Scientist: The target is a DUF982 domain-containing protein from Rhizobium: MGSVINVGFSLIWETPVVIHKGDFCTRAIDGPREALRYLQRDFGRRSGQLYWSAVYSCMMALRYRSAPELARKYFIIACGSARIDVD

The starting antibody Fv, with each chain numbered sequentially, is: VH: QVQLVQSGAEVKKPGASVKVSCKASGYSFTSAFFHWVRQAPGQGLEWMGTIDALIGFKNYAQKFQGRVSMTRDTSTSTVYMELSSLRYEDTAVYYCARTDVDISDDPDTITDDPLEYWGQGTLVTVSS VL: QSVLTQPASVSGSPGQSITISCTGTSSDVGDFDYVSWYQQHPGKAPKLMIYEDSKRASGVSSRFSGSKSGNTASLTISGLQAEDEADYYCFSFADRKDGVFGGGTKLTVL

Predicted starting complex, target first:
């Protein structure tokens, strides 16, 4: 994260991505801002093109306030490749 | 069926640039990552970088930062790799490879980044 | 700098099993660094054999298997056949953005 991103409170996904550990919901990710934080702080697999495309798409959604649902799809794909269970 | 067809062999002088093309057919062009890998004569494989065909994001190997440029043209389903300031040691076969990106709602079926499909290779010879 | 170390060569007789190793650091071949394996015959493009450490690519014989333990990935070829004679490369993305191939292993079938 290079510059301060002013995301405003309306850049959220229509449906949050819910992260599970077993039967427990451990976290709900509401949009690209929280997704980017999760990718950078909590991901075990922080390598590969799937991961970096997810980071990039979330950053672009925040910077340009566009295509947040595309960033959601990339985030889900990155979670799968990192063996993180999501809804 | 996915096919990757690369441009023909090239002979270049030191200091020149080369641009290799890779035309993809089969699945949707934008649902893919494209990779460039080179192989000097008698040597192993060397990853050069990857481009996400949908969003245009590029990830270059540190060794090639500043000399490599990867682009795509969605209207022709073609990816390009350009290597500038060529040296004798850049003599190699240059391969493009493709990873299909299966965007789905089931994260347990999401693929990793394997280099699934390969072009036939393009020999680039750097000679004075 | 990330390095994946493979033996330069291995050999085996028809029908035997052989294993090719691919060793890196925990940042190259750790629990979260998926390894893929490629076969390359002379004059041909590489072919994906194994991905995600142990999954066989479509159309690849069950004689090929992959595993990972600690910082070492392994490709095992059972029931060795003459057509298995080729170069074999492991590949992974390190914790950084760079993808890395191993140095390659020449398999000779005696």
């Amino acid at each position: 994260m290079g510059s301060v991103i002013n995301v405003g409170f309306s850049l959220i996904w229509e449906t949050p991505v819910v992260i599970h550990k077993g039967d427990f919901c451990t976290r709900a990710i509401d949009g690209p801002r929280e997704a980017l934080r999760y990718l950078q702080r909590d991901f075990g697999r922080r390598s590969g093109q799937l991961y970096w495309s997810a980071v990039y798409s979330c950053m672009m959604a925040l910077r340009y306030r566009s295509a947040p649902e595309l960033a959601r799809k990339y985030f889900i794909i990155a979670c799968g490749s990192a063996r993180i269970d999501v809804d | 069926q996915v096919q990757l067809v690369q441009s023909g062999a090239e002979v270049k002088k030191p200091g020149a640039s080369v641009k290799v093309s890779c035309k993809a057919s089969g699945y949707s062009f934008t649902s893919a990552f494209f990779h460039w890998v080179r192989q000097a004569p008698g040597q192993g494989l060397e990853w050069m970088g990857t481009i996400d065909a949908l969003i245009g994001f590029k990830n270059y190997a540190q060794k090639f930062q500043g000399r490599v440029s990867m682009t795509r043209d969605t209207s022709t389903s073609t990816v390009y790799m350009e290597l500038s300031s060529l040296r004798y040691e850049d003599t190699a076969v240059y391969y493009c490879a493709r990873t299909d990106v299966d965007i789905s709602d089931d994260p347990d079926t999401i693929t990793d980044d394997p280099l699934e499909y390969w072009g036939q290779g393009t020999l680039v010879t750097v000679s004075s | 700098q990330s390095v994946l170390t493979q033996p330069a060569s291995v050999s085996g007789s028809p029908g035997q099993s052989i294993t090719i190793s691919c060793t890196g650091t925990s940042s190259d071949v750790g629990d979260f660094d998926y390894v893929s394996w490629y076969q390359q015959h002379p004059g041909k493009a590489p072919k994906l054999m194994i991905y995600e450490d142990s999954k066989r690519a479509s159309g690849v014989s069950s004689r090929f298997s992959g595993s990972k333990s600690g910082n070492t990935a392994s490709l095992t070829i059972s029931g060795l056949q003459a057509e298995d004679e080729a170069d074999y490369y492991c590949f992974s993305f390190a914790d950084r953005k760079d993808g890395v191939f191993g140095g390659g292993t020449k398999l000779t079938v005696l």

Colleague: All the structures and outcomes here come from computed models of the interface, not from measurements.

Scientist: What happens with light-chain D31->W, F32->Y and K97->I together?

Colleague: Computed binding falls sharply. Light-chain F32 originally rests against target R45 and K97 against target W52, while D31 has no lasting contact. The variant has no reliable bound arrangement, so the loss can't be traced to one substitution.

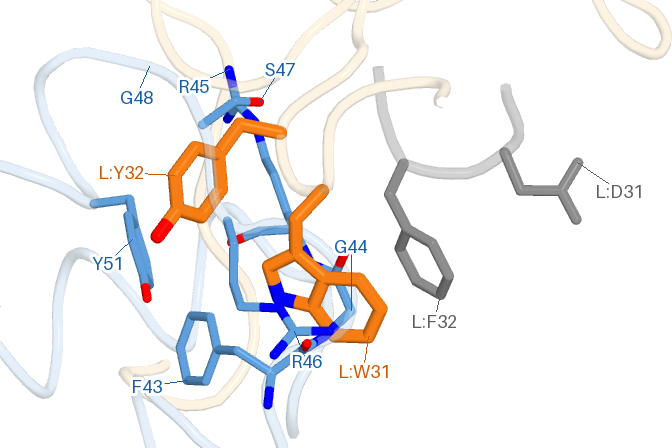
Light-chain F32->Y and D31->W are overlaid on the earlier pose near target G44, R45 and R46, with old side chains gray, new ones orange and target residues blue. The close-ups each come from a single predicted structure, whose polar contacts are dashed; the text goes by what most predictions agree on, which may be fewer bonds.

Scientist: How about heavy-chain I55->V with light-chain D95->Y?

Colleague: Computed binding goes far down, and the antibody can't be placed with confidence. Heavy-chain I55 in CDR-H2 lies against target Y56 and Y74, and the shorter valine may cover those rings less well. But light-chain D95, which grazes target R46 and S47, also becomes much bulkier, so either could be responsible.

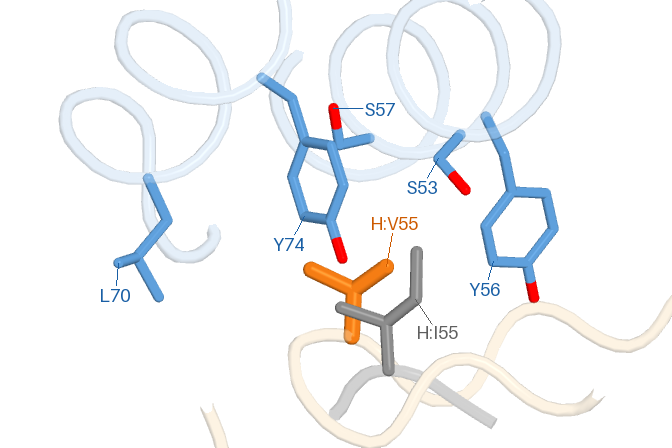
Heavy-chain I55->V is shown with target Y56, L70 and Y74.

Scientist: And heavy-chain F57->W with I110->L?

Colleague: Computed binding holds about level. The larger ring at heavy-chain 57 keeps target W52 and Y56 and also reaches Q49 and S53. Heavy-chain 110 keeps target I77 but trades G80 for L50. Elsewhere, gains and losses may cancel: heavy-chain N59 forms a hydrogen bond to target Q49, for example, while heavy-chain L54 leaves target Y74. The starting design remains the baseline.

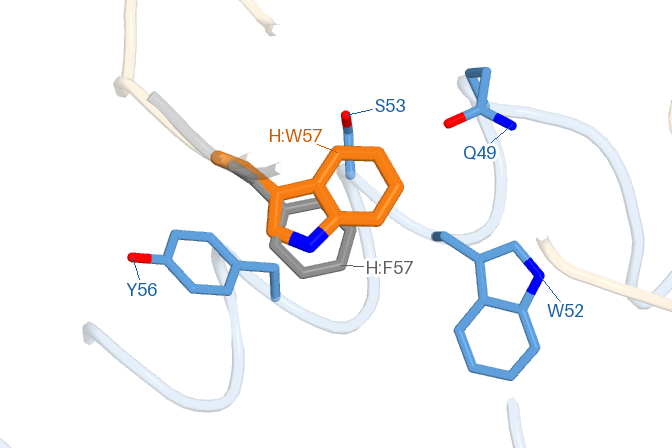
Heavy-chain F57->W is shown with target Q49, W52, S53 and Y56.

Scientist: What does light-chain D98->A do alone?

Colleague: It leaves computed binding essentially unchanged. Neither aspartate nor alanine at this CDR-L3 position makes lasting contact with the target, and the substitution isn't kept.

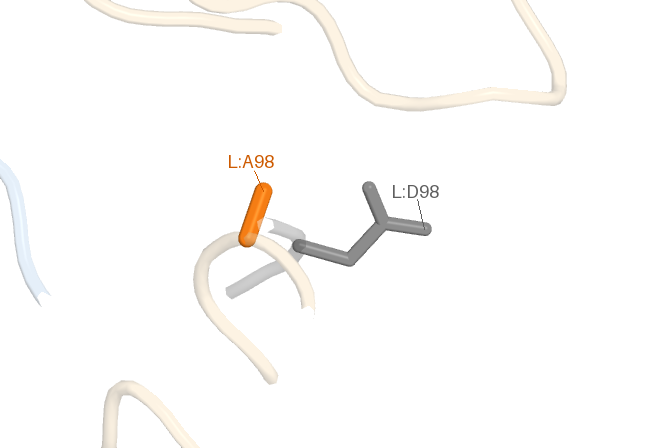
Light-chain D98->A is shown, with no target residue close enough to draw.

Scientist: What about heavy-chain V101->D in CDR-H3?

Colleague: That brings a large drop in computed binding. The valine only brushes target I77, yet with aspartate no dependable complex emerges. A charge is probably costly beside that hydrophobic surface, or it may disturb the loop.

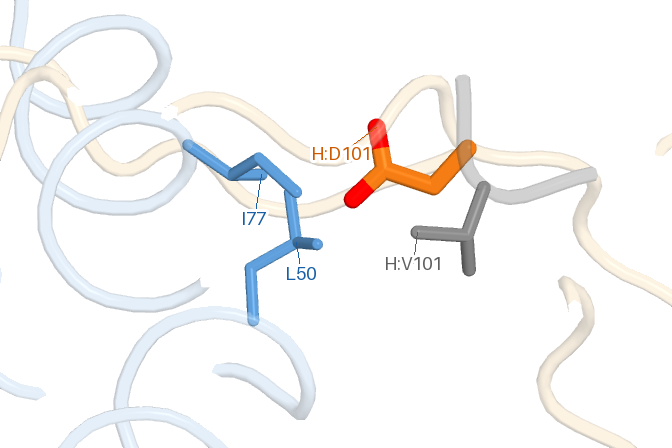
Heavy-chain V101->D is overlaid on the earlier pose beside target L50 and I77.

Scientist: And heavy-chain D106->E, in the same loop?

Colleague: Computed binding goes up, making this variant the baseline. The side chain keeps its charge and gains a methylene, with no persistent target contact before or after. Light-chain F32 gains a backbone hydrogen bond to target R45, so the benefit may be indirect.

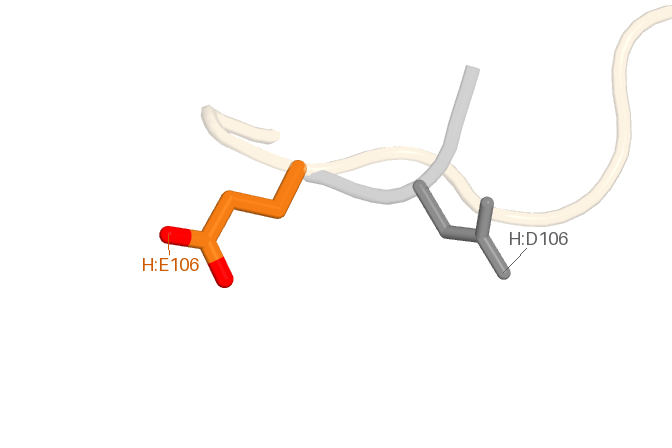
Heavy-chain D106->E is shown, with no target residue in drawing range.

Scientist: How does heavy-chain F33->Y with S104->P fare?

Colleague: Computed binding is much lower, and the placement becomes uncertain. Heavy-chain F33 in CDR-H1 sits against target Q49 and L50, where an added hydroxyl might not fit. Heavy-chain S104 just grazes target K73, but proline could constrain CDR-H3. The two effects can't be separated.

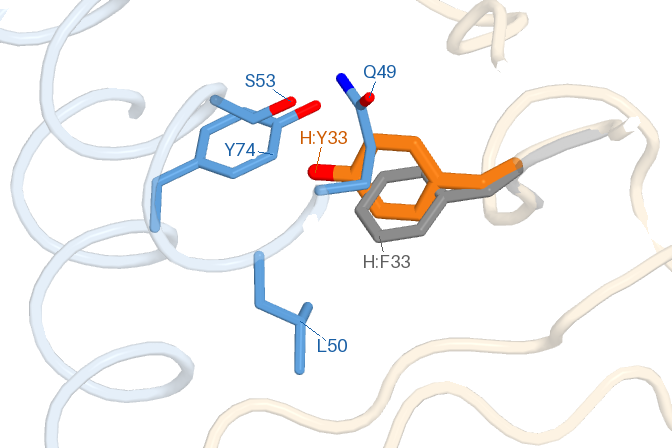
Heavy-chain F33->Y is overlaid on the earlier pose among target Q49, L50, S53 and Y74.

Scientist: What about heavy-chain D105->M and D113->S, plus light-chain D95->S?

Colleague: Computed binding drops steeply, with no trustworthy arrangement to inspect. Heavy-chain D113 hydrogen-bonds to the backbone of target Q49 in the baseline, which the shorter serine may not manage. Heavy-chain D105 lightly touches target K73, and light-chain D95 target R46 and S47. Removing three negative charges near so basic a surface could also hurt.

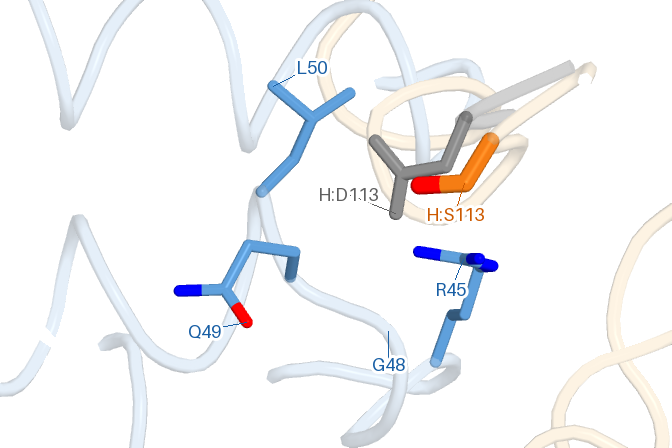
Heavy-chain D113->S is overlaid on the earlier pose near target R45, G48, Q49 and L50.

Scientist: And heavy-chain P114->T with light-chain D31->E and F93->Y?

Colleague: Computed binding rises greatly, and all three join the baseline. Heavy-chain 114 has no regular target contact either way, and light-chain E31 now just reaches target R83. Light-chain 93 keeps target G48 but loses W52, which heavy-chain N59 also leaves.

The clearest gain is at heavy-chain D112, which settles against target G48 and hydrogen-bonds to the backbone of Q49 and L50. A carboxylate suits the exposed backbone NH groups at the start of a helix. Replacing the nearby proline may let it get there, but no substitution is isolated.

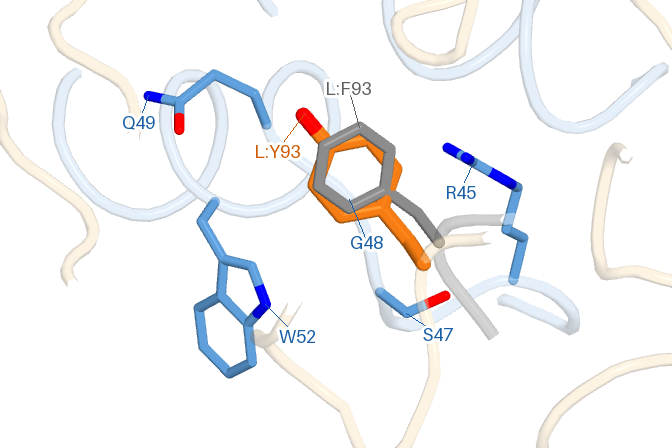
Light-chain F93->Y is shown with target S47, G48, Q49 and W52.

Scientist: What comes of light-chain E31->Y and D95->N?

Colleague: Up goes computed binding, and both are carried forward. Light-chain 31 loses its faint touch on target R83, and 95 has no lasting contact in either form. The contacts don't explain the gain.

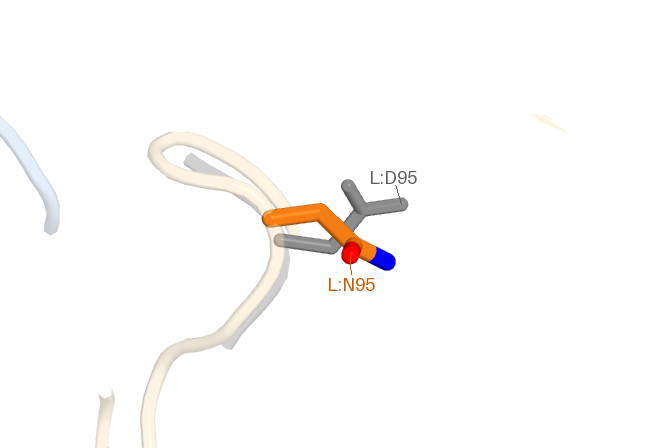
Light-chain D95->N is shown, with no target residue near enough to include.

Scientist: What does light-chain D98->A do on this baseline?

Colleague: This time computed binding goes far down, although the position still doesn't engage the target. Heavy-chain D105 swaps its salt bridge with target R72 for one with K73, and loses its close packing against K73. That suggests an indirect shift, and a substitution that is neutral in one background need not be in another.

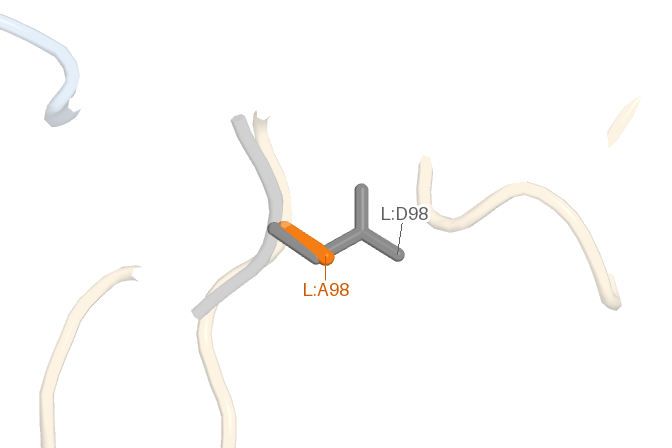
Light-chain D98->A is shown, with no target residue close enough to draw.

Scientist: And light-chain D98->A combined with heavy-chain V101->I?

Colleague: Computed binding is again far below the baseline. Heavy-chain 101 goes from brushing target L50 and I77 to brushing L50 and Y74. Heavy-chain I103 loses target K73 and Y74, and heavy-chain D105 loses its bridge to target R72. Light-chain D98->A causes a large drop alone, so isoleucine needn't be the cause.

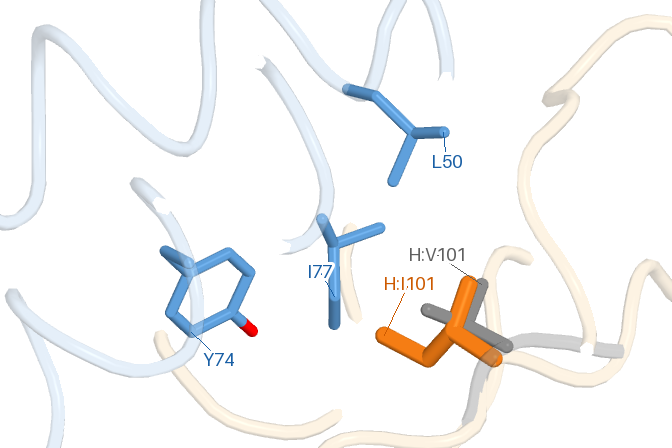
Heavy-chain V101->I is shown with target L50, Y74 and I77.

Scientist: How about heavy-chain T111->S with light-chain F32->L and K97->E?

Colleague: There is little change in computed binding, so the baseline stays. Heavy-chain 111 skims target L50 either way. Light-chain 32 gives up its contacts with target G44 and R45, including the backbone hydrogen bond, and light-chain 97 loses a slight touch on target W52. Those contacts seem dispensable here, unless something compensates.

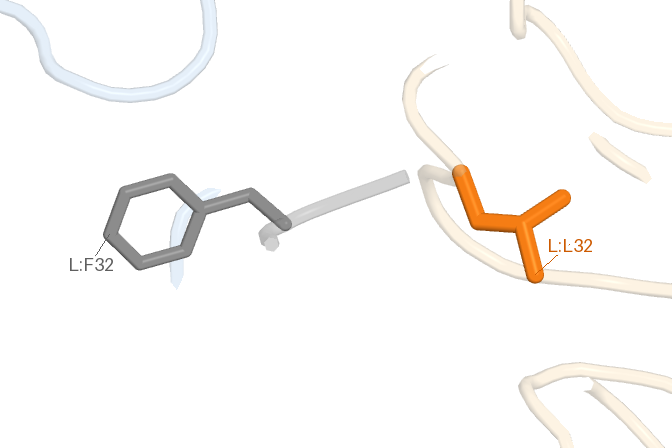
Light-chain F32->L is shown with the old binder overlaid on the new pose and no target residue in range.

Scientist: What about heavy-chain V101->I with light-chain Y31->D?

Colleague: Computed binding stays about the same, and neither is kept. The isoleucine again lightly meets target L50 and Y74, while light-chain 31 has no lasting contact before or after. Heavy-chain 101 appears to tolerate another branched hydrophobic residue, unlike aspartate.

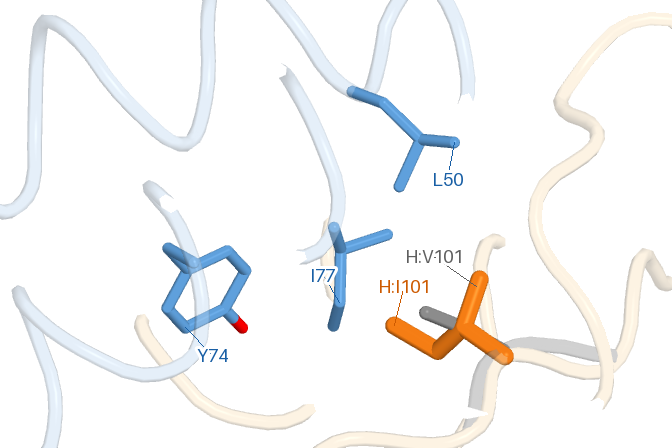
Heavy-chain V101->I is shown beside target L50, Y74 and I77.

Scientist: And heavy-chain T111->H with light-chain D33->N?

Colleague: Computed binding goes down. Light-chain D33 in CDR-L1 forms a salt bridge with target R45, which neutral asparagine cannot, and heavy-chain 111 loses its slight contact with target L50. Heavy-chain D105 also lets go of target R72 and K73. Light-chain Y93 gains a backbone hydrogen bond to target S47, but the lost charge pairs plausibly outweigh it.

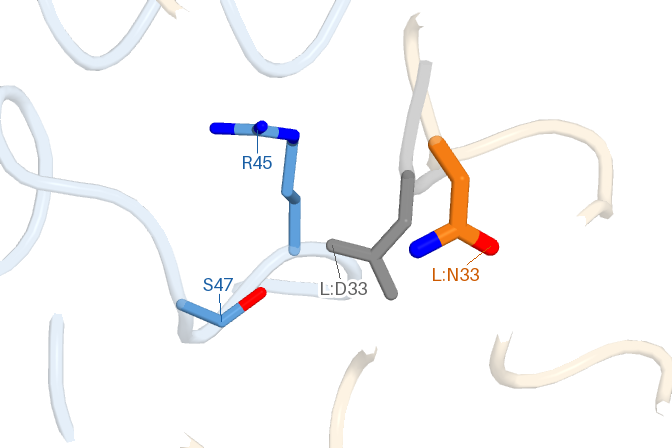
Light-chain D33->N is shown with target R45 and S47.

Scientist: What does heavy-chain F33->D do?

Colleague: It sends computed binding far down, leaving no convincing complex. The phenyl ring covers target Q49 and L50. A small, charged aspartate would probably leave a gap and be poorly solvated beside the leucine.

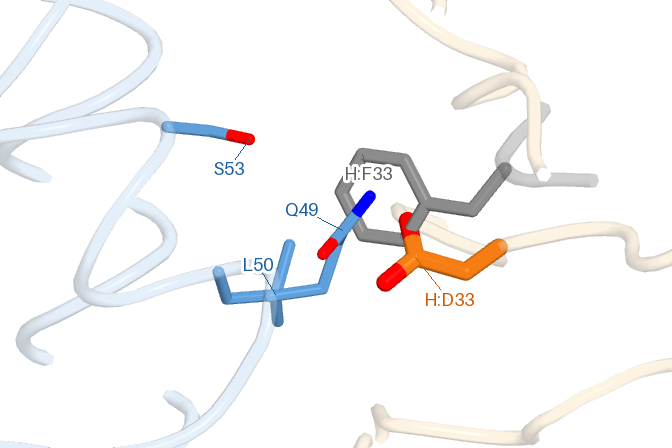
Heavy-chain F33->D is shown with target Q49, L50 and S53.

Scientist: And heavy-chain F33->M with D102->S?

Colleague: The fall in computed binding is large. Methionine still meets target Q49 and L50, and heavy-chain 102 still grazes target I77. Heavy-chain V101 gains contact with target L50, but heavy-chain D105 loses target R72 and K73, and heavy-chain P107 leaves target I76. Either substitution might be displacing CDR-H3.

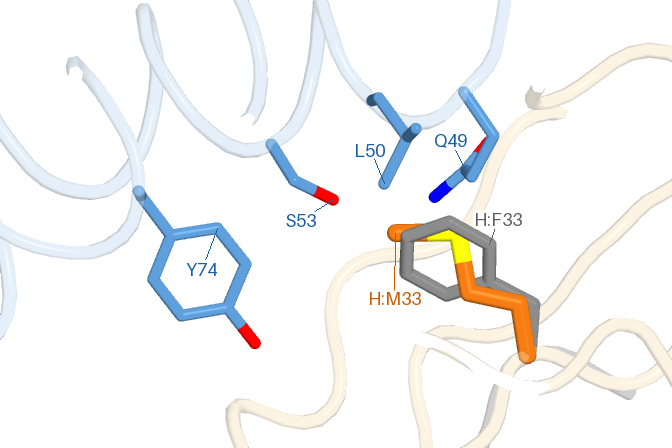
Heavy-chain F33->M is shown with target Q49, L50, S53 and Y74.

Scientist: Which design comes out best overall?

Colleague: The one carrying heavy-chain D106->E and P114->T with light-chain D31->Y, F93->Y and D95->N. Its computed binding is far above the start, and its interface is confidently predicted: VH: QVQLVQSGAEVKKPGASVKVSCKASGYSFTSAFFHWVRQAPGQGLEWMGTIDALIGFKNYAQKFQGRVSMTRDTSTSTVYMELSSLRYEDTAVYYCARTDVDISDEPDTITDDTLEYWGQGTLVTVSS VL: QSVLTQPASVSGSPGQSITISCTGTSSDVGYFDYVSWYQQHPGKAPKLMIYEDSKRASGVSSRFSGSKSGNTASLTISGLQAEDEADYYCFSYANRKDGVFGGGTKLTVL

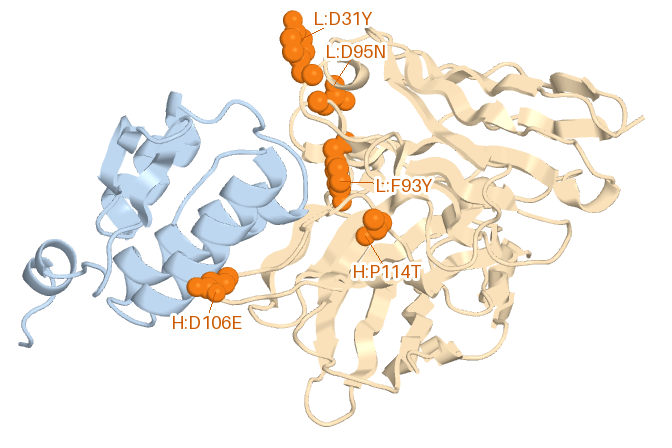
The final complex is shown with the target pale blue, the binder pale orange and side chains that differ from the start as orange spheres.

Scientist: So what does this target want from a binder?

Colleague: The predictions favor hydrophobic cover for its helices. Heavy-chain F33 lies on target Q49 and L50. Heavy-chain L54, I55 and F57 cover target W52, Y56, L70 and Y74, while heavy-chain I103, P107 and I110 gather around target I77.

They also favor well-placed carboxylates. Heavy-chain D112 meets target R45 and the backbone of Q49 and L50, heavy-chain D105 pairs with target R72, and light-chain D33 with target R45. Hydrogen bonds run from heavy-chain D52 to target S53 and Y74, and from light-chain Y34 to target S81 and R83. Many of these roles rest on modelled contacts alone.

Avoid aspartate at heavy-chain 33 and 101, and keep phenylalanine at 33, since every variant replacing it has far lower computed binding. Be wary of changes that break the bridge to target R72, whose loss repeatedly accompanies a predicted drop. Judge loop positions in context, too: heavy-chain E106 and light-chain D98 make no lasting target contact, yet the predictions favor both in this design.